# Mutations in a nanobody against human Staufen homolog 2

The target was a DRBM domain of human double-stranded RNA-binding protein Staufen homolog 2.

Target sequence: SEISLVFEIALKRNMPVSFEVIKESGPPHMKSFVTRVSVGEFSAEGEGNSKKLSKKRAATTVLQELKK

Starting nanobody, numbered sequentially: QLQLQESGPGLVKPSETLSLTCTVSGGPTNHWLIFYGWIRQPPGKGLEWIGHISSSGTTDYNPSLENRVTISVDTSKNQFSLKLSSVTAADTAVYYCARMDVIETSGKLTAIYYRGQGTLVTVSS

Computed backbone of the complex, before any changes:
Amino acid sequence: SEISLVFEIALKRNMPVSFEVIKESGPPHMKSFVTRVSVGEFSAEGEGNSKKLSKKRAATTVLQELKK
Amino acid sequence: QLQLQESGPGLVKPSETLSLTCTVSGGPTNHWLIFYGWIRQPPGKGLEWIGHISSSGTTDYNPSLENRVTISVDTSKNQFSLKLSSVTAADTAVYYCARMDVIETSGKLTAIYYRGQGTLVTVSS
Repeated sequence: SEISLVFEIALKRNMPVSFEVIKESGPPHMKSFVTRVSVGEFSAEGEGNSKKLSKKRAATTVLQELKK
Repeated sequence: QLQLQESGPGLVKPSETLSLTCTVSGGPTNHWLIFYGWIRQPPGKGLEWIGHISSSGTTDYNPSLENRVTISVDTSKNQFSLKLSSVTAADTAVYYCARMDVIETSGKLTAIYYRGQGTLVTVSS
């Protein structure tokens, strides 16, 4: 998964890493979540209708920066 | 607290297989994911990542070694191992086992890193 790959890269590069849901909004049947991922000096955010999807999207974005 | 200890022969003959075991003791039980890995440091050189295996079964090996490396986990014994086949003098190094635990607390995922003390393996006739 994208989330697992972020942790794998952090392991290889010995970098601190975290995912945190930083925002939850919307009515109960239309919830929106924003997750921030931090890997060393890199960070990104992702939004989704579930915490899992927001983490996945945050991971996808930061992976683009880490693979450079 | 979690501790890692390497074990195995300190001397291996050329062309044979280097085999090391890492024994895990203690540590937290709230893992989201675990990575089990091996690194090495040849004399006078920097650390070289050998590879790792995750608790979900995925593996990733250093491309320069991948044809000769197998990493495995035995959760019933709290151990994981390295096998490196067809060794030469270039494989002489201090070998460290390592582990990264992914912990979920209050909706936050973070990593905790552990490394053993290292064990010297010499490849010599």

All structures and outcomes described here were predicted by computation, and none was measured.

## Step 1: Tyrosine in place of Phe35, tryptophan in place of Leu109

Following these mutations, the binder was predicted to bind far less tightly, and the starting design remained the parent. Phe35, in CDR1, had rested against the target's helical Phe7, Glu8 and Leu11. Leu109, in CDR3, had touched target Phe7, Phe19 and Lys55 and paired backbones with Phe19. The variant could not be placed reliably, so crowding by the larger side chains was only a possible explanation.

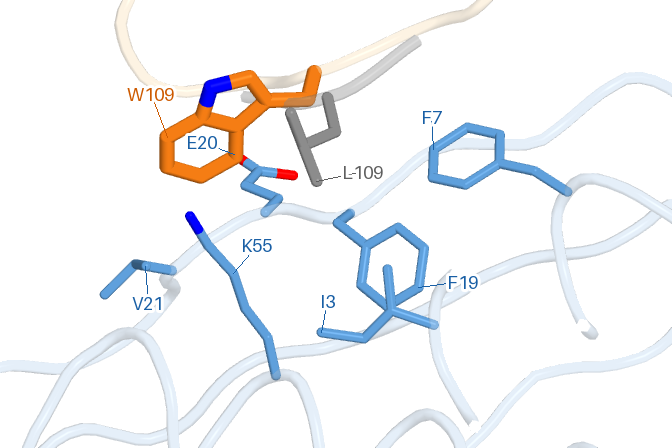
Tryptophan (orange) in place of Leu109 (gray), with target residues (blue) including Phe7, Phe19 and Lys55. Each close-up shows one of several predicted models, with close polar atoms joined by dashes; the text counts only contacts that most of the models share.

## Step 2: Isoleucine in place of Phe35, arginine in place of Thr58

This pair gave a far better predicted binder and was carried forward. Ile35 covered the same three helix residues as phenylalanine. In CDR2, where Thr58 had made no lasting contact, Arg58 formed a salt bridge with target Glu8. Binder Gly107 also gained a backbone hydrogen bond to target Val21, while Asp60 lost its salt bridge to target Lys12. Charge pairing and an easier fit at 35 could both have helped.

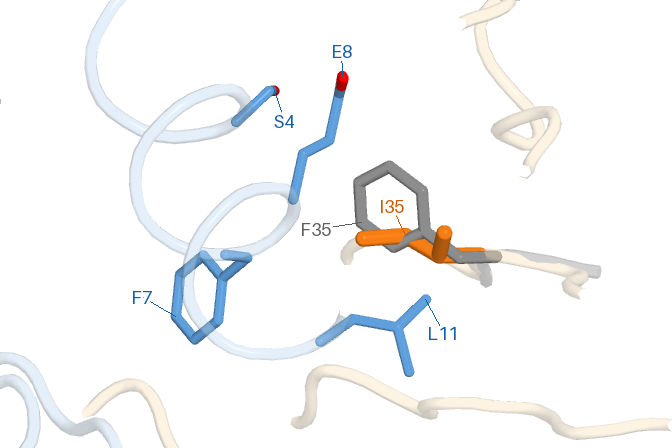
Isoleucine in place of Phe35, with target Ser4, Phe7, Glu8 and Leu11.

## Step 3: Leucine in place of Ile35, aspartate in place of Gly107, lysine in place of Tyr113

Predicted affinity improved, and this variant became the parent. Leu35 kept the helix contacts. Asp107 retained the backbone bond to target Val21, adding packing there and a salt bridge to target Lys51. Lys113 exchanged tyrosine's contact with target Leu11 for hydrogen bonds to Asn14 and the Met15 backbone in a target loop. This step alone could not apportion the gain.

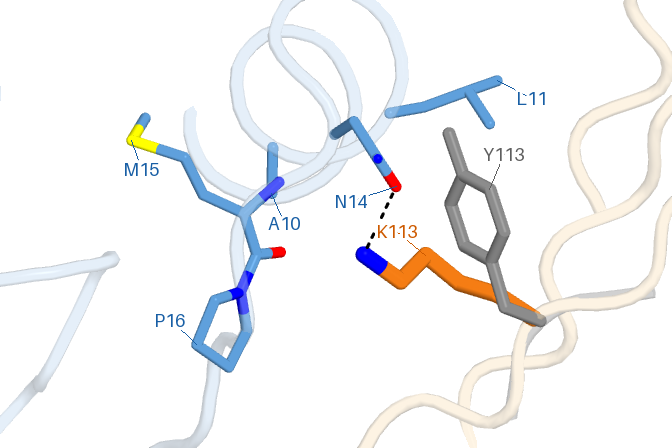
Lysine in place of Tyr113, with target Leu11, Asn14 and Met15.

## Step 4: Isoleucine in place of Leu35, tyrosine in place of Lys113

Introduced into the parent, these reversions produced no net change in predicted binding and were set aside. Ile35 matched leucine's contacts, and Tyr113 traded the bond to target Asn14 for packing against Leu11. Since only Asp107 distinguished this variant from the step 2 design, it probably explained the gain in step 3.

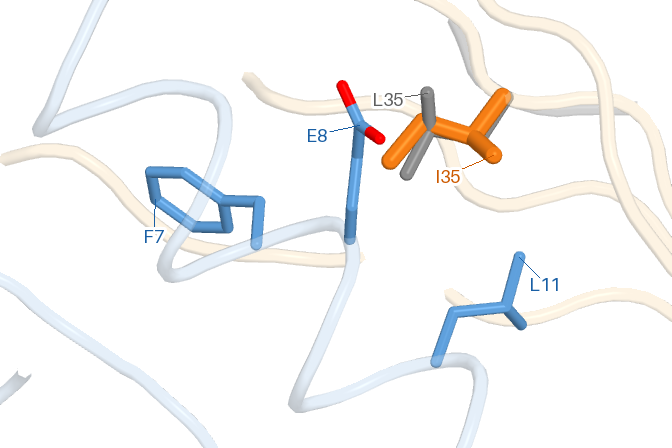
Isoleucine in place of Leu35, with target Phe7, Glu8 and Leu11.

## Step 5: Isoleucine in place of Leu35, asparagine in place of Asp107

Modelled affinity was retained, and the parent stood. Ile35 again preserved the packing. Asn107 held target Val21 as before and replaced the salt bridge to Lys51 with a hydrogen bond, suggesting that a neutral polar partner sufficed for this lysine.

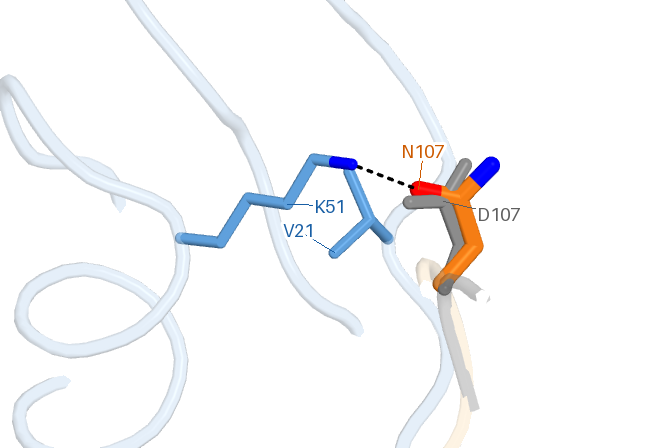
Asparagine in place of Asp107, with target Val21 and Lys51.

## Step 6: Threonine in place of Arg58, glycine in place of Asp107

Following these reversions, the binder was expected to bind less tightly, and neither was kept. Thr58 only grazed target Glu8, losing the salt bridge. Gly107 kept its backbone bond but had no side chain to offer target Val21 or Lys51. Either loss could have accounted for the decline.

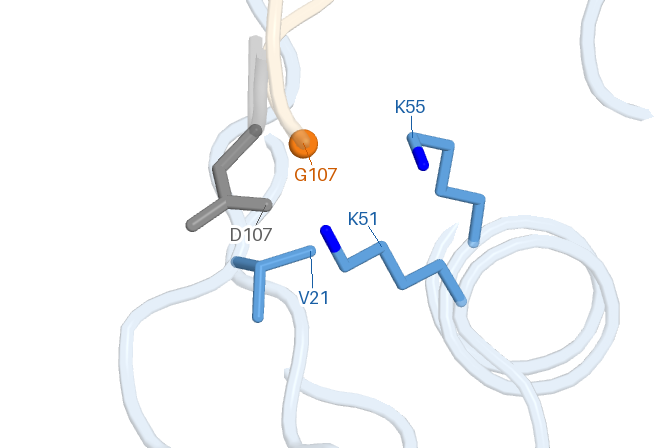
Glycine in place of Asp107, with target Val21, Lys51 and Lys55.

## Step 7: Serine in place of Lys108, tyrosine in place of Lys113

The prediction was a slightly better binder, which became the parent. Lys108 had leaned on target Glu20, whereas Ser108 hardly reached it. Tyr113 gave up target Asn14 but laid its ring against Leu11 and hydrogen-bonded to the backbones of Ala10 and Met15. Binder Ser106 also gained a backbone hydrogen bond to target Lys51. These additions may have just outweighed the losses.

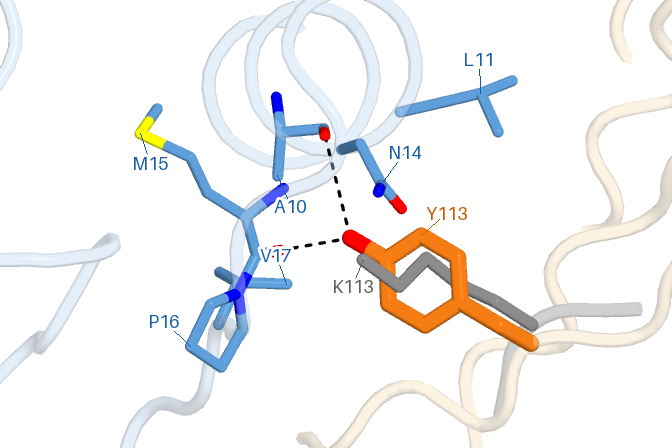
Tyrosine in place of Lys113, with target Ala10, Leu11 and Met15.

## Step 8: Tyrosine in place of Leu33, isoleucine in place of Leu35

Computed affinity showed no real departure from the parent, which was kept. Tyr33 maintained leucine's contact with target Ser4 and added a hydrogen bond to Glu8, while Ile35 packed like Leu35. That glutamate already had partners in binder His52 and Arg58, so another perhaps offered little.

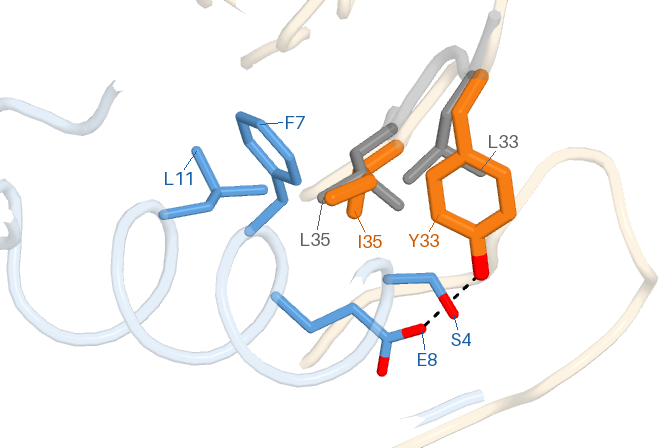
Isoleucine in place of Leu35 and tyrosine in place of Leu33, with target Ser4, Phe7, Glu8 and Leu11.

## Step 9: Glycine in place of Arg58, asparagine in place of Val102

Introduced into the parent, these mutations produced a large loss in predicted binding and were dropped. Target Glu8 lost both its salt bridge with Arg58 and its hydrogen bond with binder His52. Asn102 still touched target Phe7, but set a polar amide against a ring that had met hydrophobic valine. Both changes were plausible liabilities.

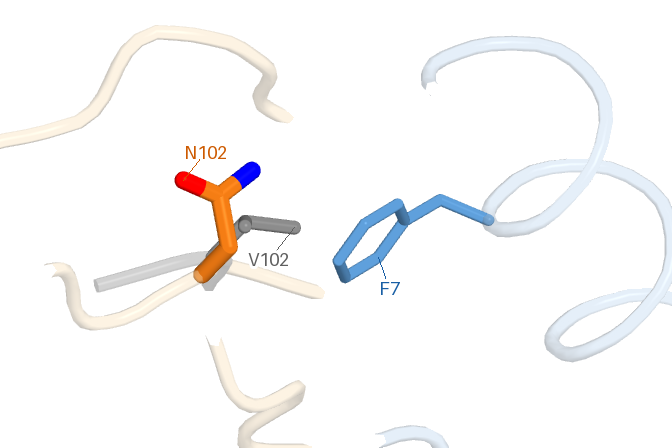
Asparagine in place of Val102, with target Phe7.

## Step 10: Serine in place of Asp60, lysine in place of Tyr113

Predicted affinity held level, leaving the parent unchanged. Ser60 removed a negative charge near target Glu8 but made no stable contact itself. Lys113 reached target Asn14 and Met15 while giving up Ala10 and Leu11. Any relief of repulsion was apparently small or offset.

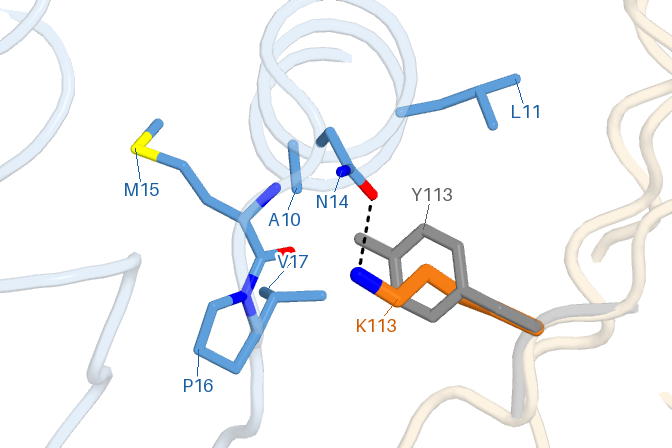
Lysine in place of Tyr113, with target Ala10, Leu11, Asn14 and Met15.

## Step 11: Threonine in place of Ile112, lysine in place of Tyr113

Following these mutations, the binder was predicted to bind about as tightly as the parent, which stayed. Neither residue at 112 engaged the target consistently. Lys113 again bonded to target Asn14 and Met15, seemingly a fair exchange for tyrosine's contacts.

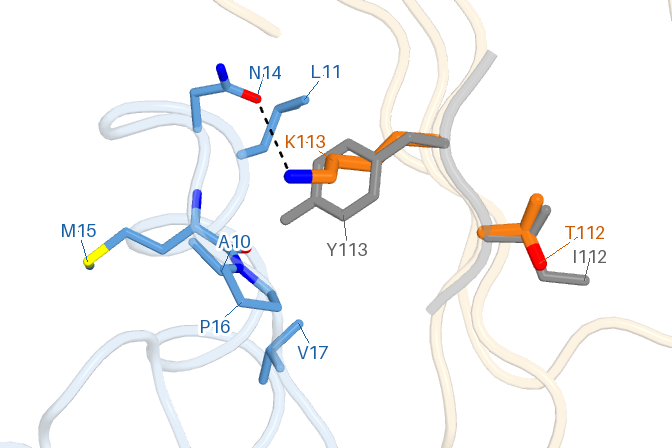
Lysine in place of Tyr113 and threonine in place of Ile112, with target Leu11, Asn14 and Met15.

## Step 12: Proline in place of Ser106, valine in place of Ile112, lysine in place of Tyr113

This combination was probably neutral for modelled binding and was not adopted. Pro106 lost serine's backbone bond and merely brushed target Lys51 and Lys55. Position 112 stayed unengaged, and Lys113 kept only the bond to target Met15. The contacts did not explain why these losses were tolerated.

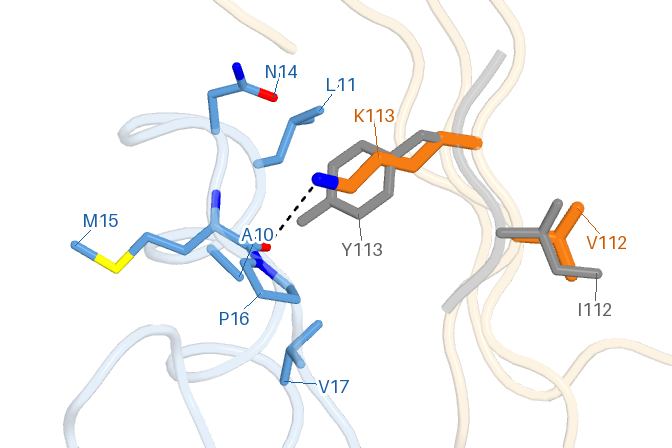
Lysine in place of Tyr113 and valine in place of Ile112, with target Leu11, Asn14 and Met15.

## Step 13: Asparagine in place of Leu33, isoleucine in place of Leu109

Expected affinity scarcely departed from the parent's, and neither mutation was kept. Asn33 lost contact with target Ser4. Ile109 preserved the backbone pairing and the packing against target Phe7 and Phe19, and also reached Ile3 and Lys55. The two changes may have cancelled, or each mattered little.

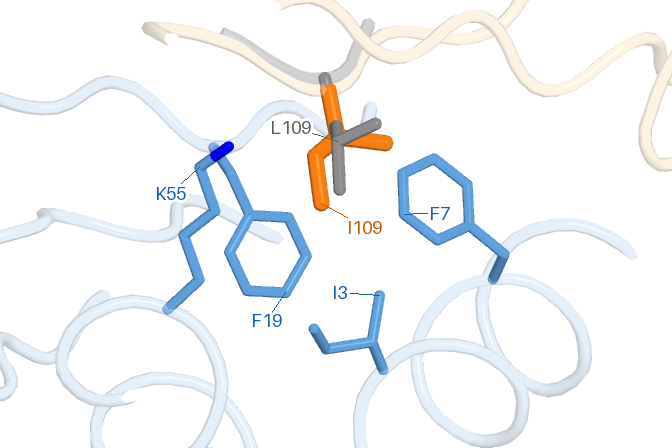
Isoleucine in place of Leu109, with target Ile3, Phe7, Phe19 and Lys55.

## Step 14: Glutamate in place of Ser106, valine in place of Tyr113

Introduced together, these mutations produced no net change in computed binding, so the parent stood. Glu106 replaced the backbone bond to target Lys51 with a salt bridge. Val113 lacked tyrosine's hydrogen bonds and only skimmed target Leu11, and binder Arg58 lost its salt bridge. The new charge pair possibly compensated.

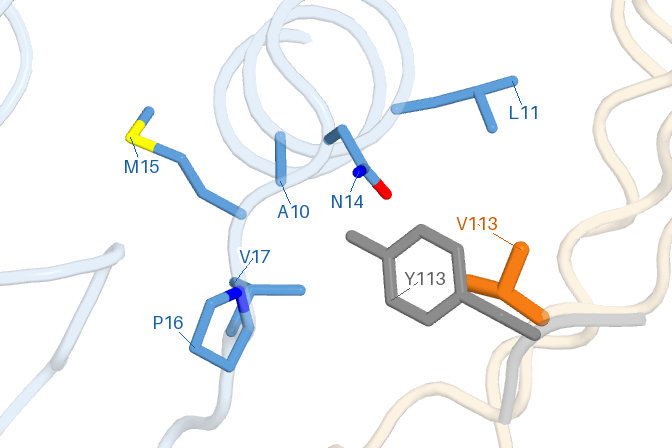
Valine in place of Tyr113, with target Ala10, Leu11 and Met15.

## Step 15: Leucine in place of Val102, isoleucine in place of Tyr113

Predicted affinity diminished sharply, and the variant was discarded. Leu102 still met target Phe7, but Ile113 lost tyrosine's hydrogen bonds and most of its packing. Binder His52 also lost its bond to target Glu8. Because valine at 113 had been tolerated, suspicion fell on the extra bulk at 102, although no variant isolated it.

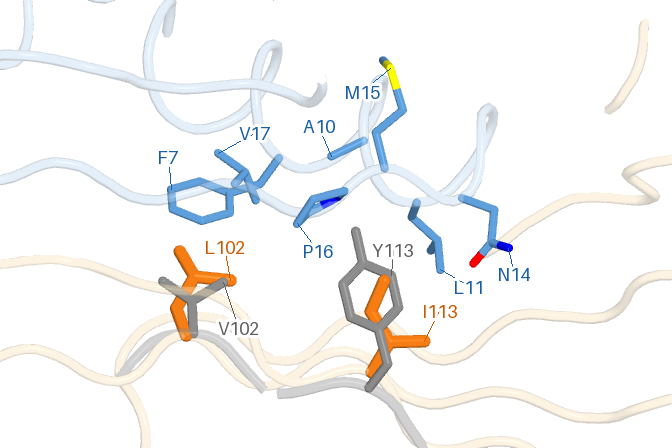
Isoleucine in place of Tyr113 and leucine in place of Val102, with target Phe7, Leu11 and Met15.

## Step 16: Methionine in place of Ser108, tyrosine in place of Leu109

Following these mutations, the binder was expected to bind about as tightly, and the parent was retained. Met108 packed against target Glu20, which serine had hardly touched. Tyr109 kept leucine's contacts and added target Ile3 and Lys55. The site appeared to accommodate a ring, though the pair's broader contact brought no advantage.

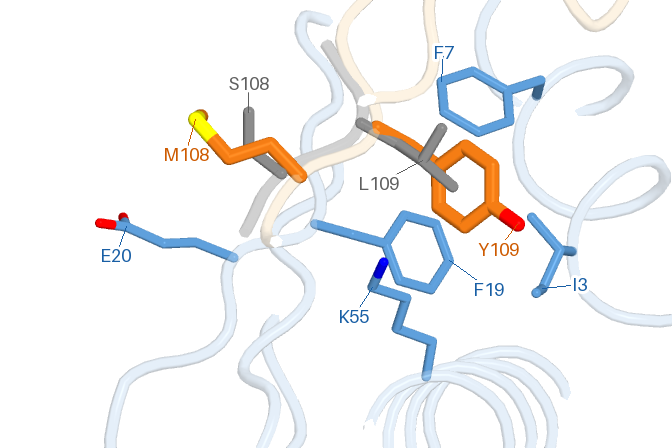
Tyrosine in place of Leu109 and methionine in place of Ser108, with target Phe7, Phe19 and Glu20.

## Step 17: Proline in place of Ser106, asparagine in place of Asp107

This pair gave a slightly better predicted binder and was carried forward. Pro106 kept the backbone bond to target Lys51. Asn107 held target Val21 and met Lys51 through a hydrogen bond instead of a salt bridge, while binder Leu109 gained contact with target Lys55. Proline may have steadied the loop in this setting, though each mutation had earlier appeared in a neutral variant.

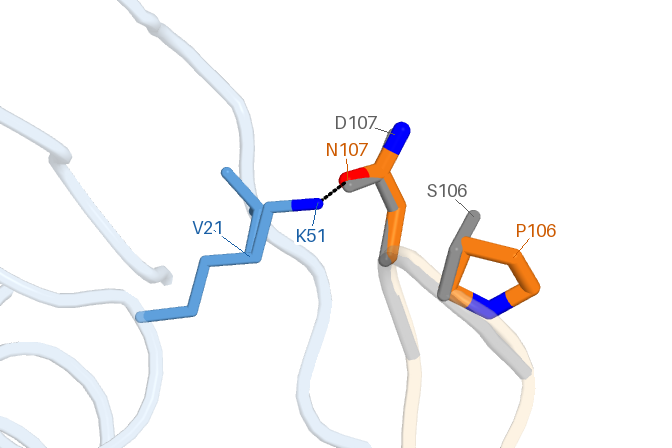
Asparagine in place of Asp107 and proline in place of Ser106, with target Val21 and Lys51.

## Step 18: Isoleucine in place of Asn107, tyrosine in place of Ser108

Modelled affinity declined, and the parent was kept. Ile107 preserved both contacts with target Val21, but its hydrocarbon side chain could not hydrogen-bond to Lys51. Tyr108 added packing against target Glu20. The lost polar contact was a likely cause, although a cost from tyrosine could not be excluded.

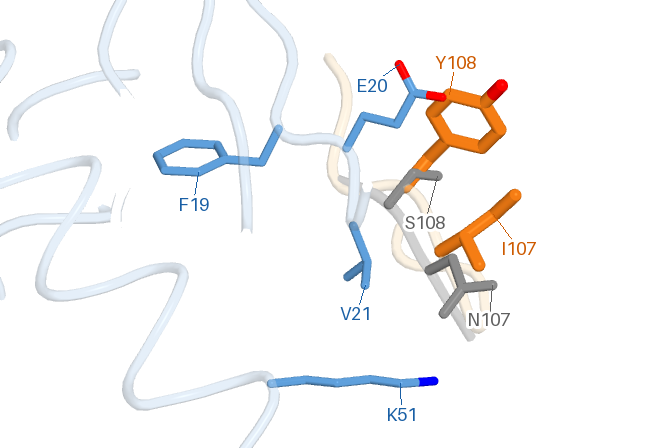
Isoleucine in place of Asn107 and tyrosine in place of Ser108, with target Glu20, Val21 and Lys51.

## The final design

The best design came from step 17 and was predicted to bind far better than the start, through a confidently modelled interface. It differed from the start by Leu35, Arg58, Pro106, Asn107 and Ser108.

Final sequence: QLQLQESGPGLVKPSETLSLTCTVSGGPTNHWLILYGWIRQPPGKGLEWIGHISSSGRTDYNPSLENRVTISVDTSKNQFSLKLSSVTAADTAVYYCARMDVIETPNSLTAIYYRGQGTLVTVSS

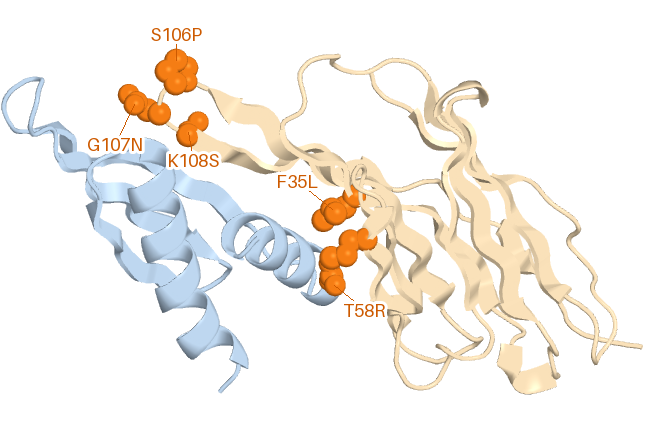
The final complex, with the target pale blue, the binder pale orange and side chains that differ from the start as orange spheres.

## What this target wanted from a binder

Against the target helix bearing Phe7 and Leu11, the predictions favored a hydrophobic surface with leucine or isoleucine at binder position 35, supported by Met100 and Val102. Target Glu8 was best served by arginine at 58 alongside His52. Tyrosine or lysine at 113 supplied hydrogen bonds to the adjoining target loop.

Along the target strand, binder positions 107 and 109 paired backbones with Val21 and Phe19. The predictions favored aspartate or asparagine at 107, to engage target Lys51, and accepted leucine, isoleucine or tyrosine at 109. Positions 33, 60, 106, 108 and 112 allowed some variety.

The changes to avoid were all seen in pairs: enlarging 35 and 109 to tyrosine and tryptophan, removing Arg58 along with glycine at 107 or asparagine at 102, combining leucine at 102 with isoleucine at 113, and combining isoleucine at 107 with tyrosine at 108.